Student: The target is dihydroneopterin aldolase from unclassified Nitrosomonadales: MSNYIFLHGLQIKTKIGVPDFEREHYQNLHIDIDIELKKHSPFDSDDIDETLDYAQIEKIIVTIGDNHSYKLLESLGEEIVSTIKRQFAIKAIELKIAKNKILPSTDFVGVILKR

The starting antibody Fv, with heavy (HC) and light (LC) chains each numbered sequentially, is: VH: EVQLQESGPSLVKPSQTLSLTCSVTGDSNRNVARSWIRKFPGNKLEYMGYIKSADDAEYHPSLKSRISITRDTSKNQYYLQLNSVTTEDTATYYCASALDGVWGAGTTVTVSS VL: DIVLTQSPATLSVTPGDSVSLSCRASQSVGVLLHWYQQKSHESPRLLIKYASSLASGIPSRFSGSGSGTDFTLSINSVETEDFGMYFCQQDKYDPFTFGGGTKLEIK

Predicted structure:
Amino acid sequence: MSNYIFLHGLQIKTKIGVPDFEREHYQNLHIDIDIELKKHSPFDSDDIDETLDYAQIEKIIVTIGDNHSYKLLESLGEEIVSTIKRQFAIKAIELKIAKNKILPSTDFVGVILKR
Amino acid sequence: EVQLQESGPSLVKPSQTLSLTCSVTGDSNRNVARSWIRKFPGNKLEYMGYIKSADDAEYHPSLKSRISITRDTSKNQYYLQLNSVTTEDTATYYCASALDGVWGAGTTVTVSS
Amino acid sequence: DIVLTQSPATLSVTPGDSVSLSCRASQSVGVLLHWYQQKSHESPRLLIKYASSLASGIPSRFSGSGSGTDFTLSINSVETEDFGMYFCQQDKYDPFTFGGGTKLEIK
């Protein structure tokens, strides 16, 4: 049985998109991230050192979002996921990045990365 | 604030094992990567490796056959072992927390007979 | 391995000058490029994380820019305490690597 931490409904403002005009102004991206923790021992699960600091995860996502030059949501997501996996002991990560209402009949369009 | 301090011998003979300890205070987040980095004479820096959890360490490929990074969570310490040292391993060794950008004071290790 | 090439190797300036230090990566590291300062007999000090994010407690005269392969550290109006070594570091690909450094020295 695995423990998860998550940040859902994280919004970042960033410039992203393939056409140049999409990158002229900031867009809101909607981010949900689920992180499966590595288990230590079932008998030692009350150990506070087995969890992640949610604020550090948020800071990484916001900082990468503020500083990237990617055109694709997939590329931005891959940088976020790979950074978190390198800096923290985690088993798996699921990241969803979505743009709001960029298609006439669709509320959200985005990508889901599972790593 | 997280604080790191290296300890260990300053002189090691060739072919022996170099063993260093990093003591961590001010933060007990055990799921964050902890690193060993060395600076050679001539100011070249080498990222030797890092440990994220007891069973999850990554090493520089050139050191992989003789390096080990381990941790003792009860003491809030982590360790470097470098086997079969030569004079080319003479350097200042730092432990570091990459997430926080914090380094220890460094400890100079000379390898000579 | 990702090679980070820093230029110039040495930069001689007078306090009050503004300077730019270059770091070029052998392949794209995205924004996973960080800048450190190391003064004589001190441990490295984080200046810039993620190419352009100023670390806590670092004066605003420091700034970083770039992404991919070309990165710049800028110091607006160098102060006497700024002299020392500056190096870039990437952590996108294992093994993590450092640049060779730029020495900032008084003219």

Tutor: Every structure here, and every gain, loss or tie, is computed rather than measured.

Student: LC Leu32 rests against target Glu79 and Thr83, while LC Ser53 grazes target Thr63 and Asn67. Which way does predicted affinity move with LC L32I/S53T?

Tutor: Upward, so this becomes the working design. LC Ile32 keeps only the Glu79 contact, but LC Thr53 packs against Thr63 and hydrogen-bonds to Asn67, which also gains a backbone hydrogen bond with LC Tyr50. A closer fit along that helix may help, though neither swap is isolated.

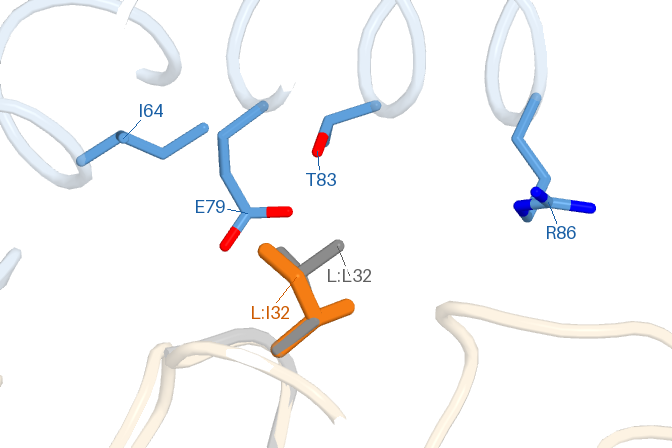
LC L32I, with the old side chain gray, the new one orange, and target Ile64, Glu79, Thr83 and Arg86 blue. Dashes in these pictures mark polar contacts in a single prediction; the text counts only contacts that most of the models share.

Student: HC Arg30 forms salt bridges with target Asp47 and Asp49. How does HC R30K fare against the working design?

Tutor: About equally in the prediction, so arginine stays. Lysine bridges only to Asp49, suggesting that the second bridge is dispensable.

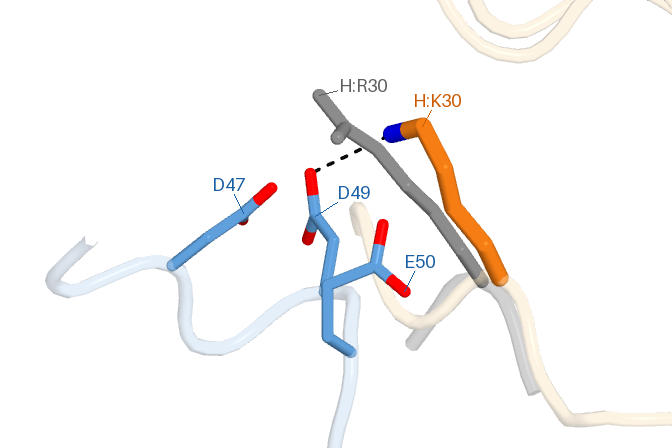
HC R30K beside target Asp47, Asp49 and Glu50.

Student: HC Tyr50 only brushes target Arg86. Is the HC Y50F variant predicted to bind more strongly?

Tutor: No, it is predicted to bind far more weakly. Phenylalanine still brushes Arg86, but the light chain loses backbone hydrogen bonds with target Asn67, Glu79 and Arg86. The hydroxyl may help seat the antibody, although its sparse local contact hardly explains so large a drop.

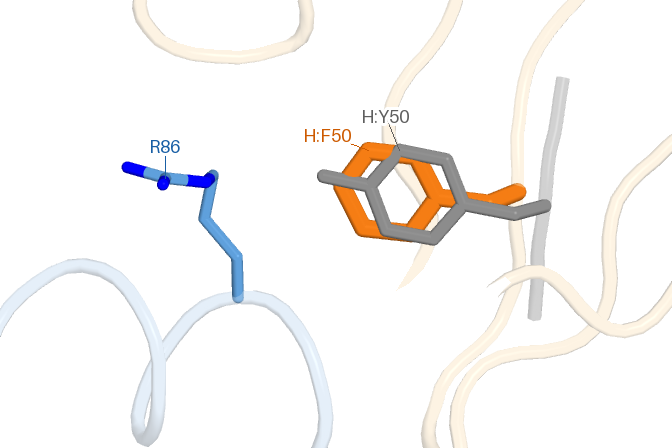
HC Y50F beside target Arg86.

Student: LC Val31 lies against target Asn67 and has a backbone hydrogen bond with Glu79. Is LC V31R a gain-of-affinity swap?

Tutor: No, it sharply reduces computed affinity. Arginine touches target Asn67 and His68 and bonds to the Asn67 backbone, but contacts elsewhere in both chains disappear. A long, charged side chain probably shifts the docking where compact valine fits.

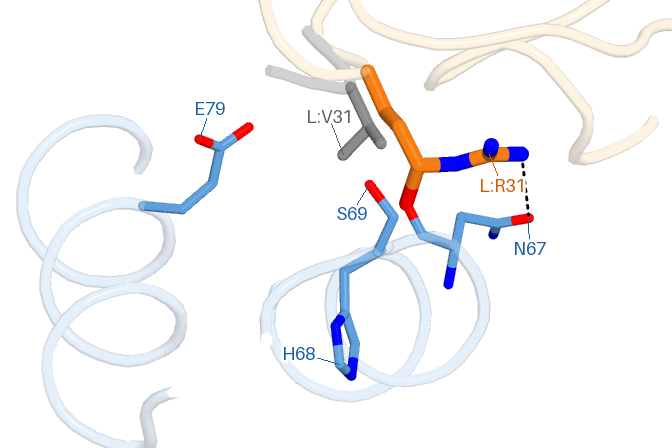
LC V31R with target Asn67, His68, Ser69 and Glu79.

Student: HC Ala33, in CDR-H1, touches target Gln87 and bonds with it backbone to backbone. Is HC A33L predicted to improve on the working design?

Tutor: Yes, an improvement, and it is carried forward. Leucine makes the same contacts, so they leave the gain unexplained; perhaps its larger nonpolar surface fills spare room.

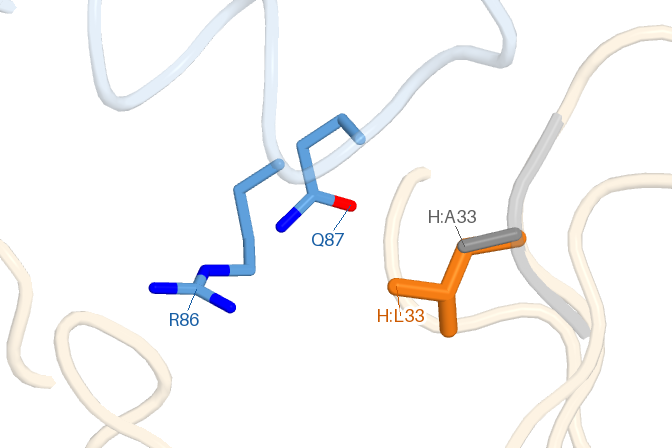
HC A33L beside target Arg86 and Gln87.

Student: HC Asn31 contacts target Asp49, Leu52 and Ala89, while LC Thr53 engages Thr63 and Asn67. Where does modelled affinity go with HC N31Q/LC T53G?

Tutor: Downward, so both are discarded. Glutamine keeps the backbone bond with target Ala89 and reaches Glu50, but glycine loses the Thr63 packing and Asn67 hydrogen bond. Other light-chain contacts with Asn67 go too. That loosening could explain the decline, but either swap may contribute.

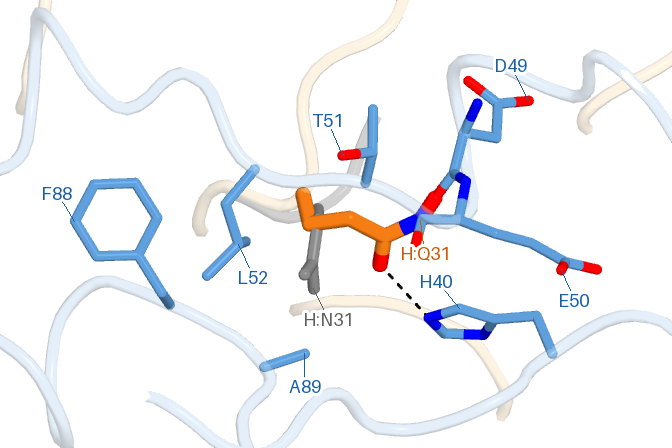
HC N31Q with target residues including Asp49, Glu50, Leu52 and Ala89.

Student: LC Phe96, in CDR-L3, leans on target Arg86. How does LC F96Y compare with the working design?

Tutor: It is predicted to fare worse. The ring still meets Arg86, but LC Asp94 loses its salt bridge there, and LC Val31 its bond with target Glu79. The added hydroxyl may disturb the polar arrangement around the arginine.

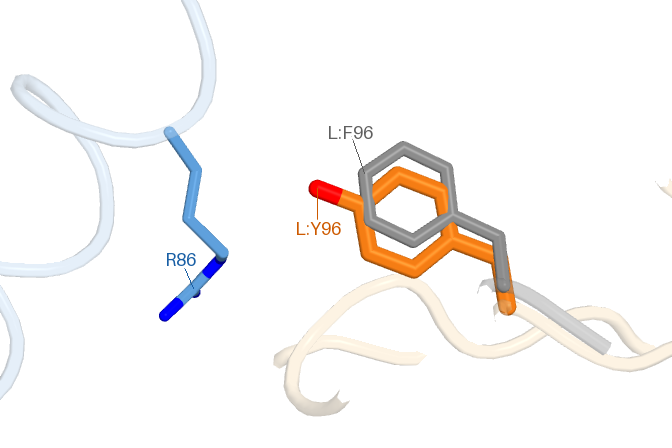
LC F96Y beside target Arg86.

Student: HC Asn31 still sits among target Asp49, Leu52 and Ala89. Is stronger binding expected from HC N31K?

Tutor: No, weaker binding is expected. Lysine hydrogen-bonds to target His40 and touches Glu50 and Leu52, but stops packing against Asp49 and Ala89, though the backbone bond survives. Both longer replacements appear in poorer variants, so short asparagine may fit best.

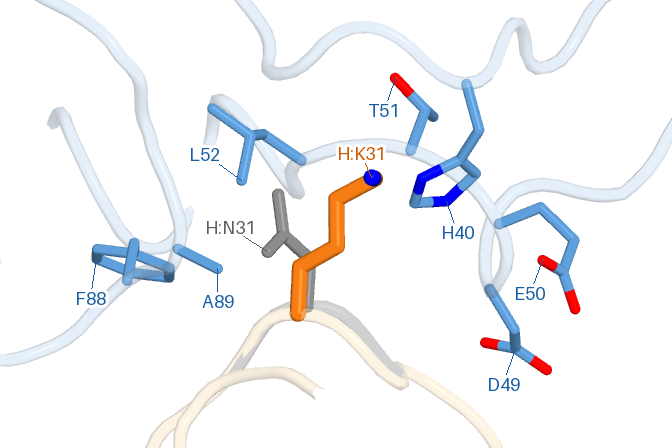
HC N31K with target residues including His40, Glu50, Leu52 and Ala89.

Student: LC Ser52, in CDR-L2, scarcely reaches target Asn67. Does LC S52A gain affinity?

Tutor: Yes, predicted affinity improves, and the swap joins the working design. Alanine nestles against Asn67, while LC Val31 gains target Ile64 and LC Ile32 gains Thr83. Shedding an underused hydroxyl plausibly lets these loops settle closer to the helices.

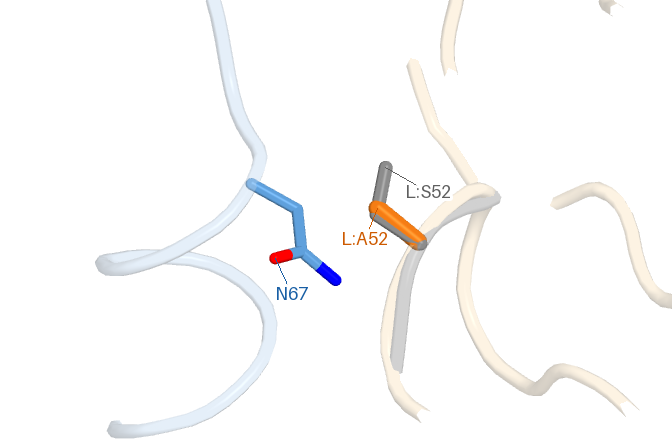
LC S52A beside target Asn67.

Student: LC Lys49, in the framework, skims target Thr63 and Asn67. Is LC K49H a predicted improvement?

Tutor: No, roughly equal, so lysine remains. Histidine is just as peripheral, which probably explains why the change in shape and charge matters little.

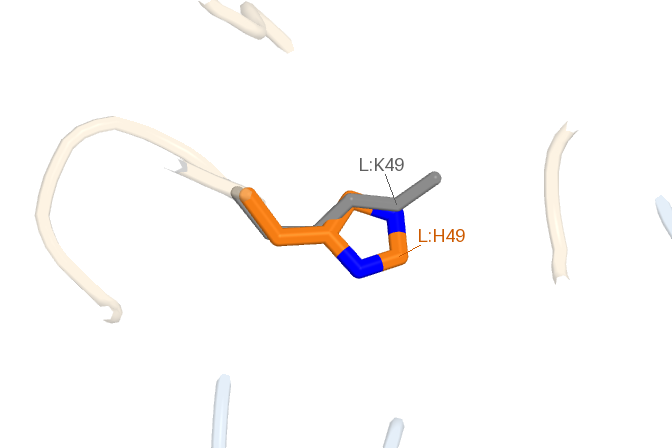
LC K49H, with no target residue close enough to draw.

Student: LC Thr53 touches target Thr63 and hydrogen-bonds to Asn67. Which way does computed affinity move with the reversal, LC T53S?

Tutor: Nowhere; it stays put, and threonine is retained. Serine keeps the hydrogen bond without the Thr63 packing, so the methyl group seems optional. This hints that LC Ile32 mattered in the earlier pair, although the surroundings have since changed.

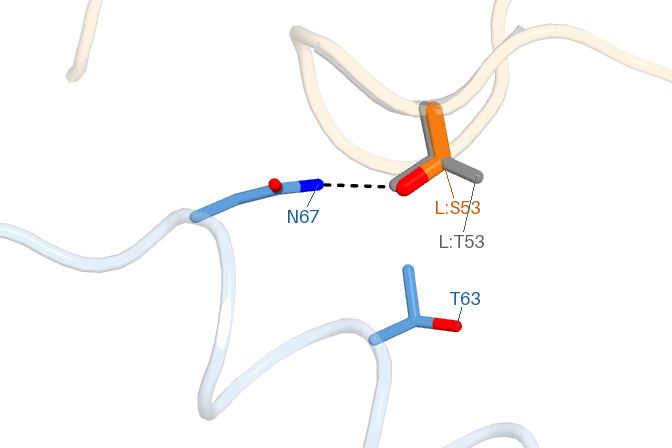
LC T53S beside target Thr63 and Asn67.

Student: LC Tyr50 spans target Thr63 and Thr83, with a backbone bond to Asn67, and LC Asp94 pairs with Arg86. How does LC Y50L/D94W fare?

Tutor: Worse, by prediction, so neither is kept. Leucine holds Thr63 and Asn67 but loses Thr83, and tryptophan finds no lasting contact. Target Arg86 loses both the salt bridge and a hydrogen bond that HC Tyr50 makes in the current working design. Lost aromatic reach, lost charge pairing or both could be responsible.

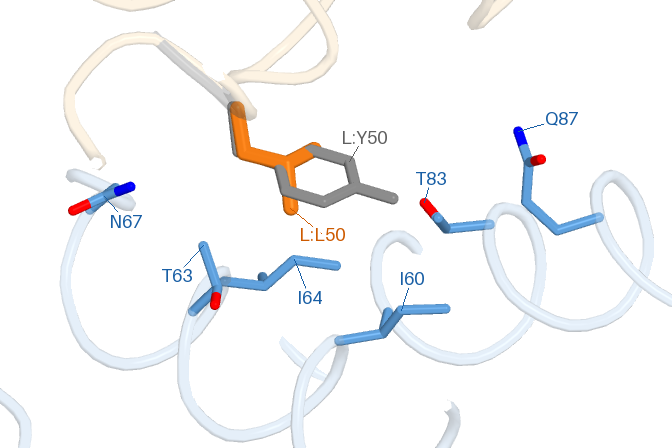
LC Y50L with target residues including Thr63, Asn67 and Thr83.

Student: HC Leu99, in CDR-H3, fits against target Gln56, Ile60, Gln87 and Phe88. Is HC L99Y predicted to bind more tightly?

Tutor: No, it appears comparable, and leucine stays. Tyrosine keeps only Gln56 and Ile60, and HC Leu33 loses a contact it now has with target Arg86. A new hydrogen bond from HC Asn31 to the target Ala89 backbone may compensate.

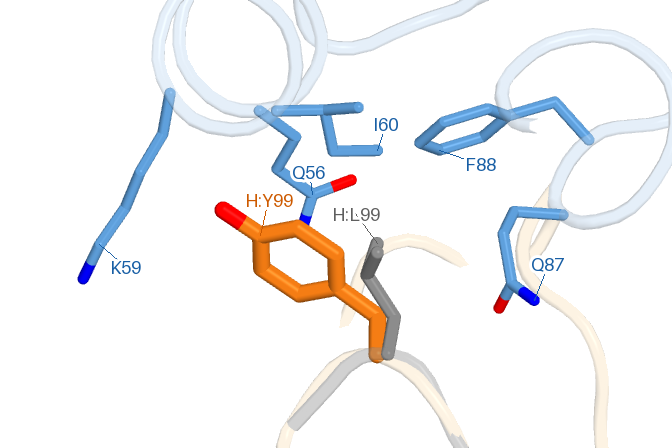
HC L99Y with target Gln56, Lys59, Ile60, Gln87 and Phe88.

Student: Starting from that same leucine and its contacts, does HC L99F raise affinity?

Tutor: No, modelled affinity is essentially unchanged, so it is not adopted. Phenylalanine retains target Gln56, Ile60 and Phe88. HC Asn31 again gains the Ala89 bond, while HC Arg30 loses its bridge to Asp49. The patch seems to tolerate aromatic rings without rewarding them.

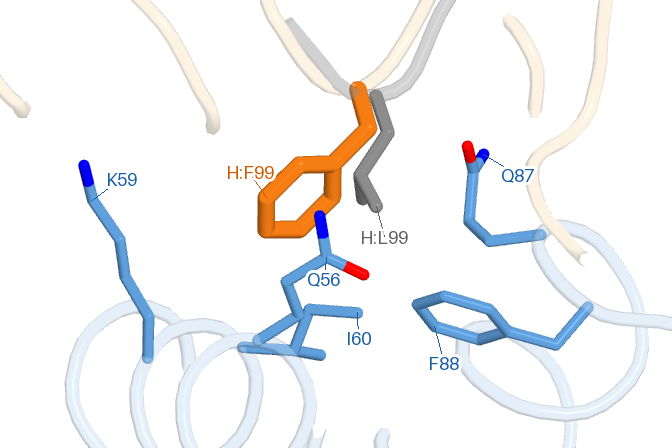
HC L99F with target Gln56, Lys59, Ile60, Gln87 and Phe88.

Student: HC Ser28 grazes target Ile48, and HC Arg30 forms a salt bridge with Asp49. Is HC S28R/R30E predicted to be a step forward?

Tutor: No, roughly equal, and the working design stands. HC Arg28 has no stable partner, and HC Glu30 hardly meets Asp49. Tolerating this charge reversal suggests that the bridge contributes little, though the swaps could offset each other.

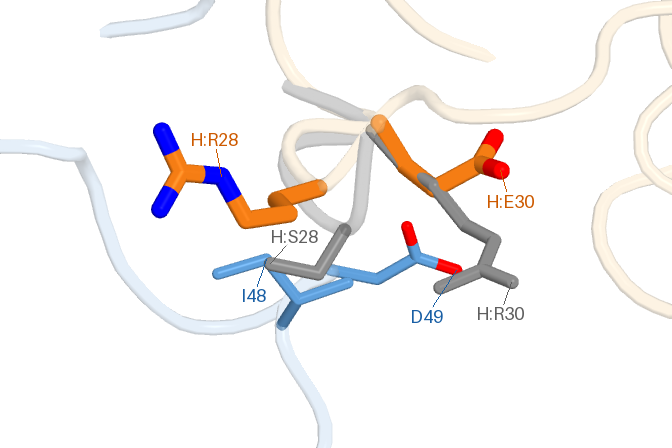
HC S28R/R30E beside target Ile48 and Asp49.

Student: Which design comes out best overall?

Tutor: The one carrying HC A33L and LC L32I/S52A/S53T. It is predicted to be far better than the start, with a confidently modelled interface: VH: EVQLQESGPSLVKPSQTLSLTCSVTGDSNRNVLRSWIRKFPGNKLEYMGYIKSADDAEYHPSLKSRISITRDTSKNQYYLQLNSVTTEDTATYYCASALDGVWGAGTTVTVSS VL: DIVLTQSPATLSVTPGDSVSLSCRASQSVGVILHWYQQKSHESPRLLIKYAATLASGIPSRFSGSGSGTDFTLSINSVETEDFGMYFCQQDKYDPFTFGGGTKLEIK

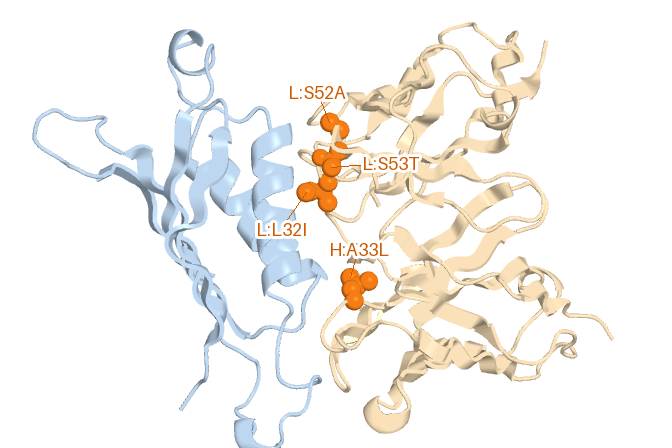
The final complex, with the target pale blue, the binder pale orange and side chains that differ from the start as orange spheres.

Student: What does this target want from a binder?

Tutor: The predictions favor surrounding target Arg86 with a hydroxyl from HC Tyr50, a plain ring from LC Phe96, nonpolar bulk from HC Leu33 and probably the negative charge of LC Asp94.

Along the target helices bearing Asn67 and Thr83, they favor compact nonpolar residues, namely LC Val31, LC Ile32 and LC Ala52, alongside LC Tyr50 and a small hydroxyl side chain at LC 53. Short, polar HC Asn31 suits the target loop around Leu52, and HC 99 accepts leucine or an aromatic ring against Ile60. Salt bridges from HC Asp56 to target Lys38 and LC Lys92 to Glu79 persist, but their importance is untested.

The predictions disfavor long, positive side chains at position 31 of either chain, removing the hydroxyl at HC 50, and adding one at LC 96. Charge at HC 30 and LC 49 appears to matter much less than a close fit.